Minibinder design against an RNA polymerase sigma-70 region 4 domain-containing protein from Ligilactobacillus agilis

Target sequence: MSDYQEVYDYFKHYKTIHEAITRLEERLETIKSKYELQAQKYSAEPSGKGGKPASYDTMLMQTERLYKQLEKLYYEADKIKATFDKQSILVDDQLAMRVIEMYFFDGMSHQEVAINLHLAPSRVSQLKRKGLECINLN

Starting binder: MKEIIKAELEIIFNIESKLTKMEHAVRIFLLRYGKLNPKAEKRGKKIHKRIKKLMKKAKAIKYELKEELEALS

Here is the predicted structure of the unmutated complex.
Amino acid sequence: MSDYQEVYDYFKHYKTIHEAITRLEERLETIKSKYELQAQKYSAEPSGKGGKPASYDTMLMQTERLYKQLEKLYYEADKIKATFDKQSILVDDQLAMRVIEMYFFDGMSHQEVAINLHLAPSRVSQLKRKGLECINLN
Amino acid sequence: MKEIIKAELEIIFNIESKLTKMEHAVRIFLLRYGKLNPKAEKRGKKIHKRIKKLMKKAKAIKYELKEELEALS
Repeated sequence: MSDYQEVYDYFKHYKTIHEAITRLEERLETIKSKYELQAQKYSAEPSGKGGKPASYDTMLMQTERLYKQLEKLYYEADKIKATFDKQSILVDDQLAMRVIEMYFFDGMSHQEVAINLHLAPSRVSQLKRKGLECINLN
Repeated sequence: MKEIIKAELEIIFNIESKLTKMEHAVRIFLLRYGKLNPKAEKRGKKIHKRIKKLMKKAKAIKYELKEELEALS
């Protein structure tokens, strides 16, 4: 496997992790909102079914597993970023490193990077490719 | 010259790493308690905003140092 493709895939994984983080955080918010609504319904029922909020232990079990998963995702994303930071300062072309950082780690589109750096889109593509070829993951 | 800038960058990377961990902790705090307690939500959002402001400043310093490093190449 080429060094270029290996580096590209490793940094792309950072983007994939952040997409998963976003979905997981949304799921946690949904679970919490559903619990709050269910607790209101049980306390407001005039029928005299005096149960505790039936979902509390279930909500706790669901969310604790998801928090552990979220912490794992944060850790794995931070590890990829730390590798980039450490290796990037060993590369002569720091503009290329800034392009890679903006694209893979700052969540910018190709067009946003071009606008921010005042570069043509073709130049952004060149710098990204060149920069990835210069990075050593070891 | 280059060695000093690289040393400054290592410090800035460490600062960014710590700020990122703090930002993650506040996000988890808000996820755990924000929906359940409006006071916790208000406190957490205030702290979160301040942490994100510091992250932005650290990132600006980082880019300044990277530009200086390239100029010495």

All structures and effects described here are computed rather than measured, and real binding may differ.

Mutant 1. H24N is expected to make little difference. Binder position 24, in the first helix, rests against the target's Y74 whether it is histidine or asparagine, so this contact does not appear to need the ring. The starting design remains the incumbent.

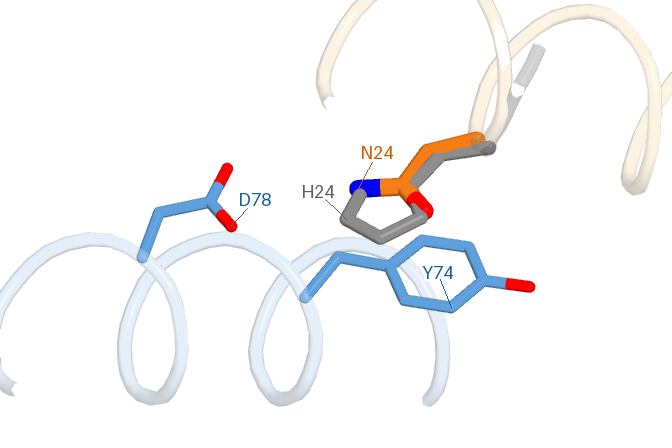
H24N beside target Y74 and D78, with the old side chain in gray, the new one in orange and target residues in blue. Each close-up shows one of several predicted models, with close polar atoms joined by dashes; the description keeps to bonds found in a majority of the models.

Mutant 2. R27A is expected to hurt badly. The arginine, also in the first helix, forms a salt bridge with target E25, whereas alanine has no charge and only grazes target Y74. Losing a long, positive side chain opposite the glutamate is the likely cost, and R27 stays.

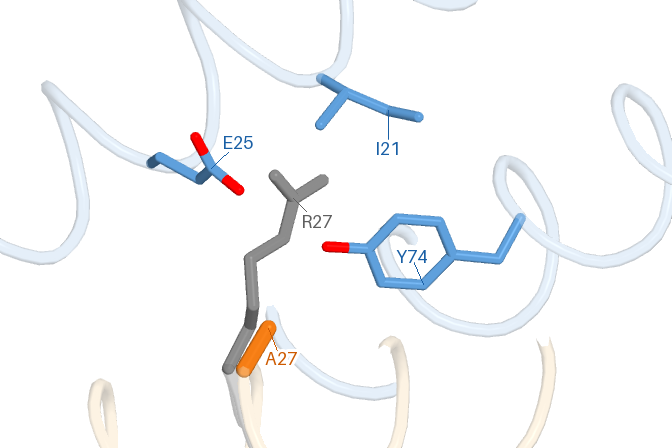
R27A with target I21, E25 and Y74.

Mutant 3. E70Q, in the second helix, is expected to help. The glutamate lies against target Q94 but puts a negative charge close to target D93. Glutamine keeps the packing and hydrogen bonds to the target backbone at Q94 and L95. The gain plausibly comes from trading charge repulsion for an amide of similar size that can donate hydrogen bonds. Elsewhere, binder L36 now touches target Y35, and binder Y63 hydrogen bonds to target E101. This mutant becomes the incumbent.

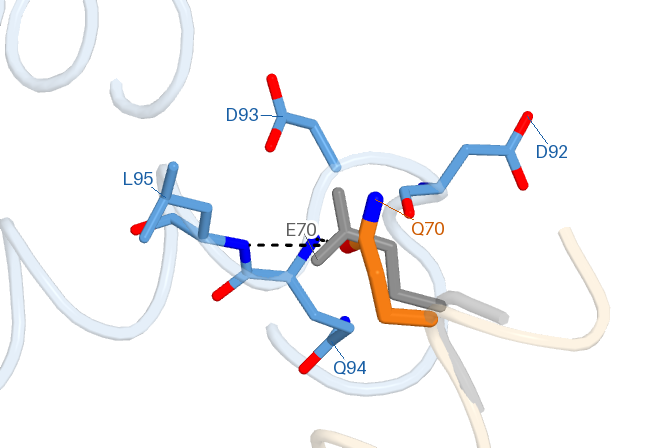
E70Q with target D92, D93, Q94 and L95.

Mutant 4. Together, L36D+S73N are expected to help. In the first helix, position 36 gives up leucine's packing on target Y35 for a salt bridge with target K32, although the aspartate also sits near the like-charged target E36. At the binder's C-terminus, serine barely reaches target D92, while the longer asparagine lies against it and hydrogen bonds to its backbone. Binder K35 also picks up a hydrogen bond to target S33. Neither change is tested alone, so the credit cannot be divided. Both join E70Q in the new incumbent.

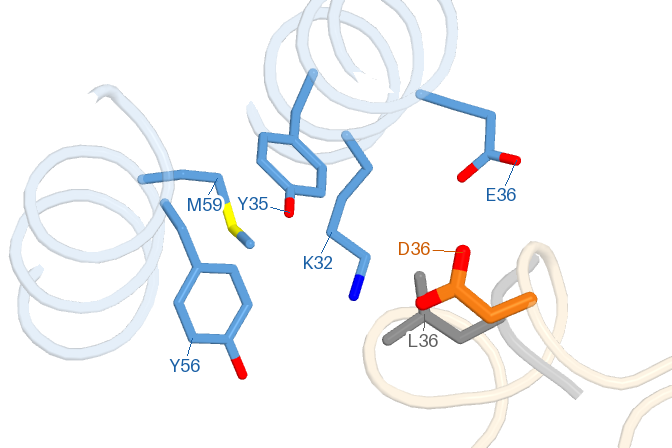
L36D with target K32, Y35, E36, Y56 and M59.

Mutant 5. H24N+E67D is expected neither to help nor to hurt. Asparagine again holds the contact with target Y74, though binder R27 loses its hydrogen bond to that tyrosine. In the second helix, E67 forms a salt bridge with target R98, which the shorter aspartate hardly reaches. Both interactions seem dispensable here, and the incumbent is unchanged.

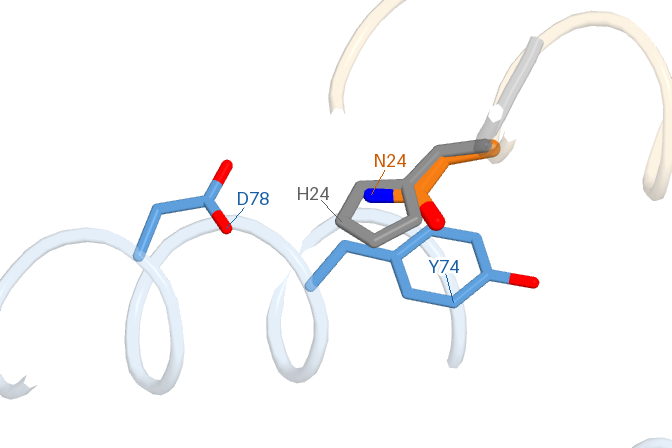
H24N with target Y74 and D78.

Mutant 6. With K35Y, the expected result is about the same as the incumbent's. The lysine, late in the first helix, touches and hydrogen bonds to target S33, while tyrosine leans on target K32 instead. Binder L31 loses its contact with target E25, and binder D36 its salt bridge with target K32. The ring's new packing may offset these losses, or they may simply matter little. The change is not kept.

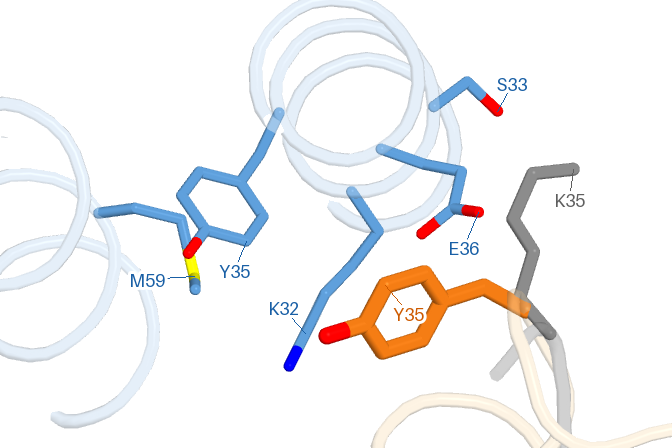
K35Y with target K32, S33, Y35, E36 and M59.

Mutant 7. On its own, E67D has no appreciable expected effect. Shortening the side chain by one carbon again leaves only a marginal contact with target R98. This agrees with mutant 5 and suggests that the salt bridge contributes little, although neither mutant removes the negative charge. The incumbent keeps E67.

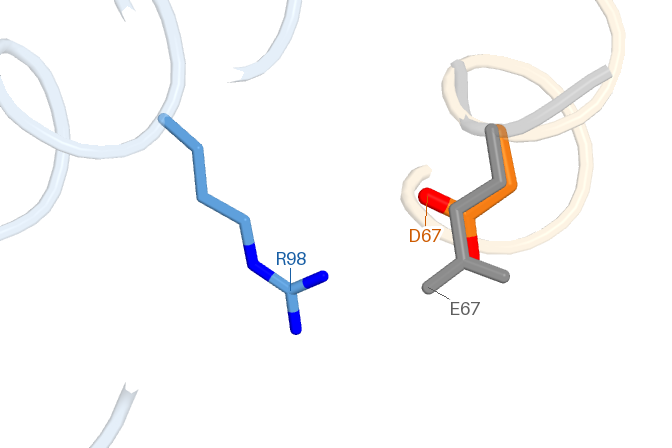
E67D with target R98.

Mutant 8. T20S is expected to be neutral. Threonine, midway along the first helix, scarcely touches target D78, and serine forms a hydrogen bond to it. Such a bond may gain little over the ones both groups can make with water, which would explain the lack of improvement. T20 is retained.

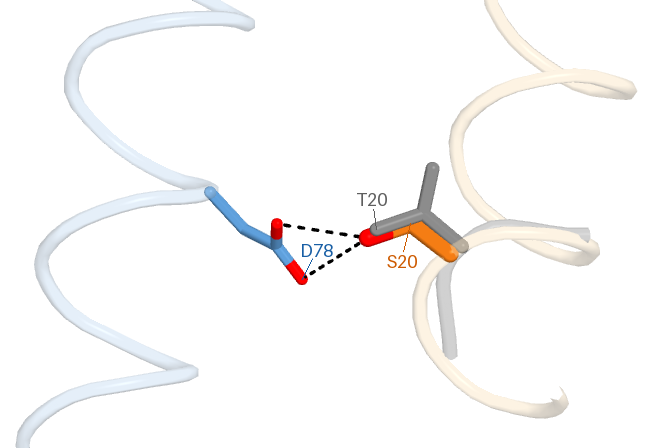
T20S with target D78.

Mutant 9. F13Y is expected to hurt. In the first helix, both rings pack against target D85 and I89, and tyrosine adds a hydrogen bond to target S88 while binder K66 loses its own bond to that serine. Binder Y63 gains packing on target E101 and a hydrogen bond to target D106, and binder Q70 bonds to the backbone of target L95. These gains do not account for a worse result. One possibility is that the hydroxyl displaces K66 and adds polarity where a plain hydrophobic ring fits better. F13 stays.

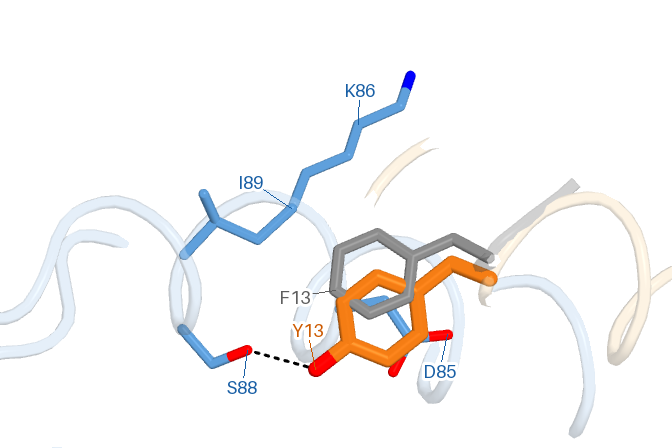
F13Y with target D85, K86, S88 and I89.

Mutant 10. No real change is expected from K35L. Leucine cannot make lysine's hydrogen bond to target S33 and settles against target E29 and K32, and the salt bridge from binder D36 to target K32 disappears again. With lysine, tyrosine and leucine faring alike, position 35 looks permissive. The incumbent stands.

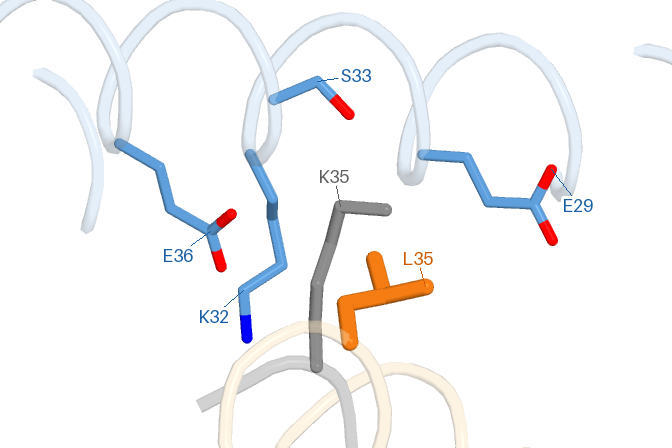
K35L with target E29, K32, S33 and E36.

Mutant 11. Q70F is expected to hurt severely. Phenylalanine packs against target D92 and Q94 but cannot replace glutamine's hydrogen bond to the Q94 backbone. Its neighbors suffer too: binder L69 loses contact with target Q94, and binder N73 loses both its packing and its hydrogen bond at target D92. A bulky nonpolar ring seems to unseat the end of the helix from this polar patch. Of the three residues tried here, the neutral amide does best, and it is kept.

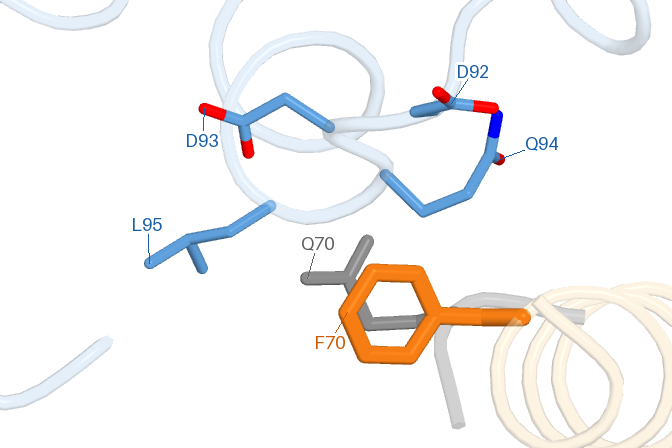
Q70F with target D92, D93, Q94 and L95.

Mutant 12. The pair L9M+L31W, both in the first helix, is expected to hurt. Methionine touches target I89 just as leucine does. Tryptophan keeps position 31's contacts with target E25, L28 and E29 and its backbone hydrogen bond to target Y67, and adds packing on Y67 and a backbone bond to target K32. Around it, binder R32 and D36 lose their bonds to target K32, and binder K35 swaps target S33 for a salt bridge with target E29. Binder I28 gains contact with target Y67, and binder Q70 with the backbone of target L95. The large ring may be disturbing its surroundings, but the methionine cannot be cleared of blame. Both leucines stay.

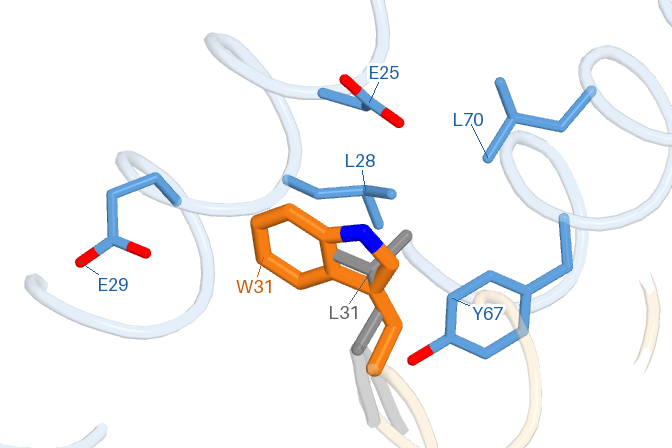
L31W with target E25, L28, E29, Y67 and L70.

Mutant 13. L69T is also expected to hurt. Leucine, near the end of the second helix, spans target I89 and Q94, while the shorter, more polar threonine reaches only Q94. Binder K66 loses its hydrogen bond to target S88 and binder N73 its packing on target D92, though binder Y63 gains a bond to target D106. Reduced hydrophobic cover over I89 is a likely cause, perhaps along with threonine's poorer fit in helices. The incumbent keeps L69.

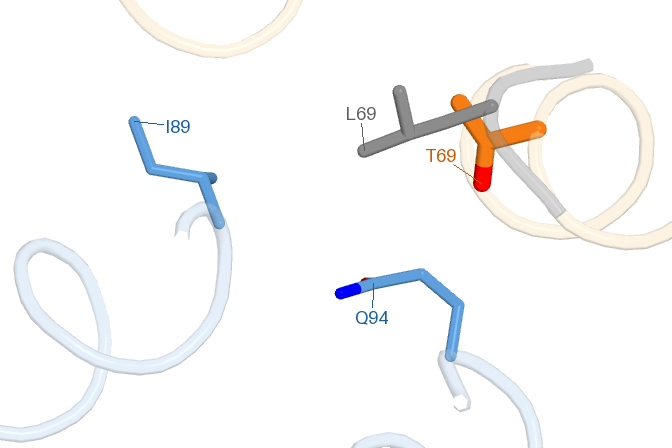
L69T with target I89 and Q94.

Mutant 14. E10R is expected to leave matters much as they are. Both side chains lie against target I89 from the first helix, so the contact probably depends on their carbon stems more than on their charge. The distant salt bridge between binder D36 and target K32 is lost once more at no evident cost. The change is not adopted.

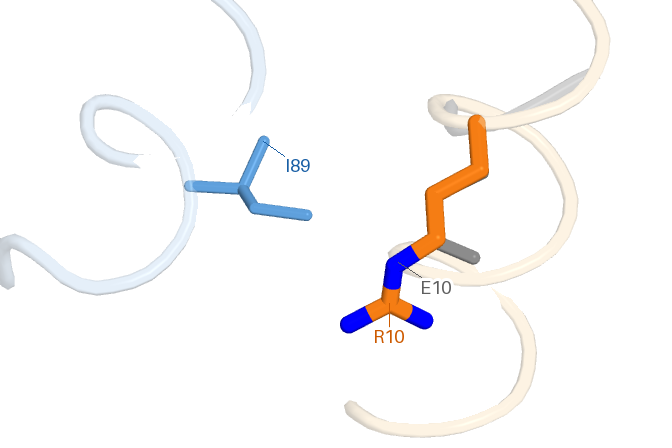
E10R with target I89.

Mutant 15. Combining R32W+L69M is expected to hurt a great deal. Binder R32, in the first helix, forms a salt bridge with target E64 and packs on target Y67. Tryptophan loses both and lies against target T63, keeping the backbone hydrogen bond to target K32. Methionine preserves position 69's contacts with target I89 and Q94, and binder Q70 gains a bond to the backbone of target L95. The lost contacts point toward R32W, but the two changes are not separated. Neither is carried forward.

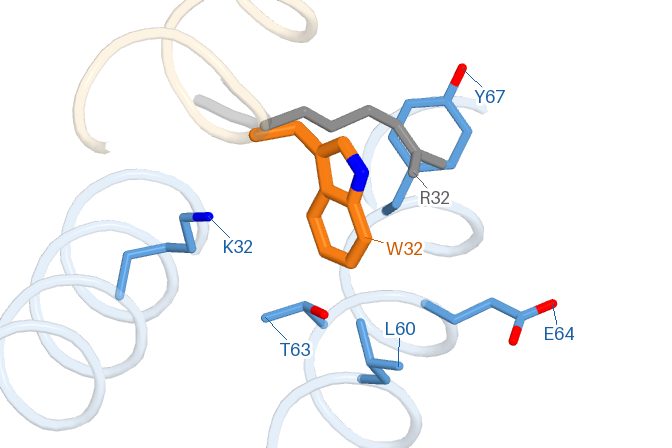
R32W with target K32, L60, T63, E64 and Y67.

Mutant 16. R32K is expected to be roughly neutral. The new lysine keeps the packing on target Y67 and the backbone hydrogen bond to target K32. The salt bridge with target E64 goes, as does binder L31's backbone bond to target Y67. Losing that bridge alone is therefore unlikely to explain mutant 15, and a long, flexible, positive side chain along Y67 may be what matters. The incumbent keeps R32.

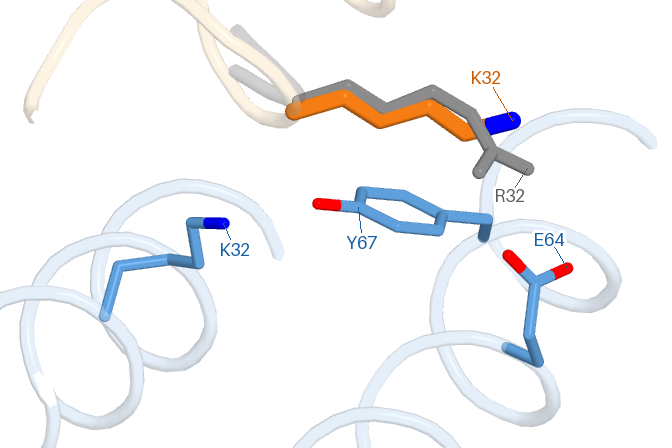
R32K with target K32, E64 and Y67.

The best design is mutant 4, which carries L36D+E70Q+S73N. It is predicted to be far better than the starting binder, and its interface is modelled with confidence.

Final binder: MKEIIKAELEIIFNIESKLTKMEHAVRIFLLRYGKDNPKAEKRGKKIHKRIKKLMKKAKAIKYELKEELQALN

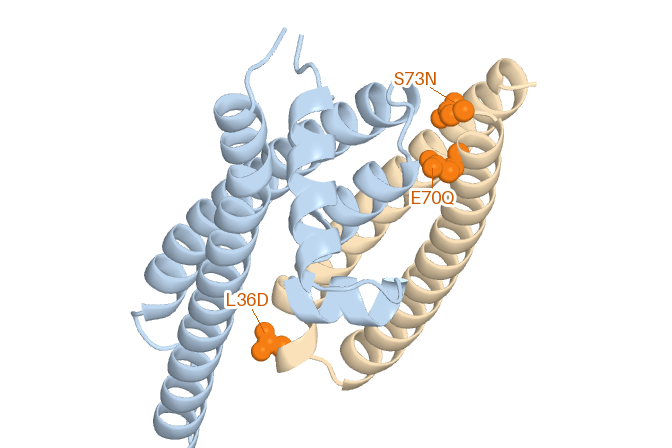
The final complex, with the target in pale blue, the binder in pale orange and side chains that differ from the start as orange spheres.

Against this target, the predictions favor a binder that pairs a long, positive side chain at position 27 with target E25 and covers target I89 with hydrophobic residues, here L9, F13 and L69. Near target D92 to Q94, they favor a neutral amide at position 70 that can hydrogen bond to the backbone. Binder N73 extends that pattern, though its benefit is seen only together with D36. Along target Y67, arginine or lysine serves at position 32, with leucine the safer choice at 31. Binder K59, K62 and K66 form salt bridges with target D106 and E101, but their importance is untested.

The predictions argue against alanine at 27, an acid or a bulky ring at 70, tyrosine at 13 and threonine at 69. Tryptophan at 31 or 32 is suspect, though each appears only alongside another change. Positions 10, 20, 24, 35 and 67 tolerate the substitutions tried, and an added contact does not by itself mean stronger predicted binding.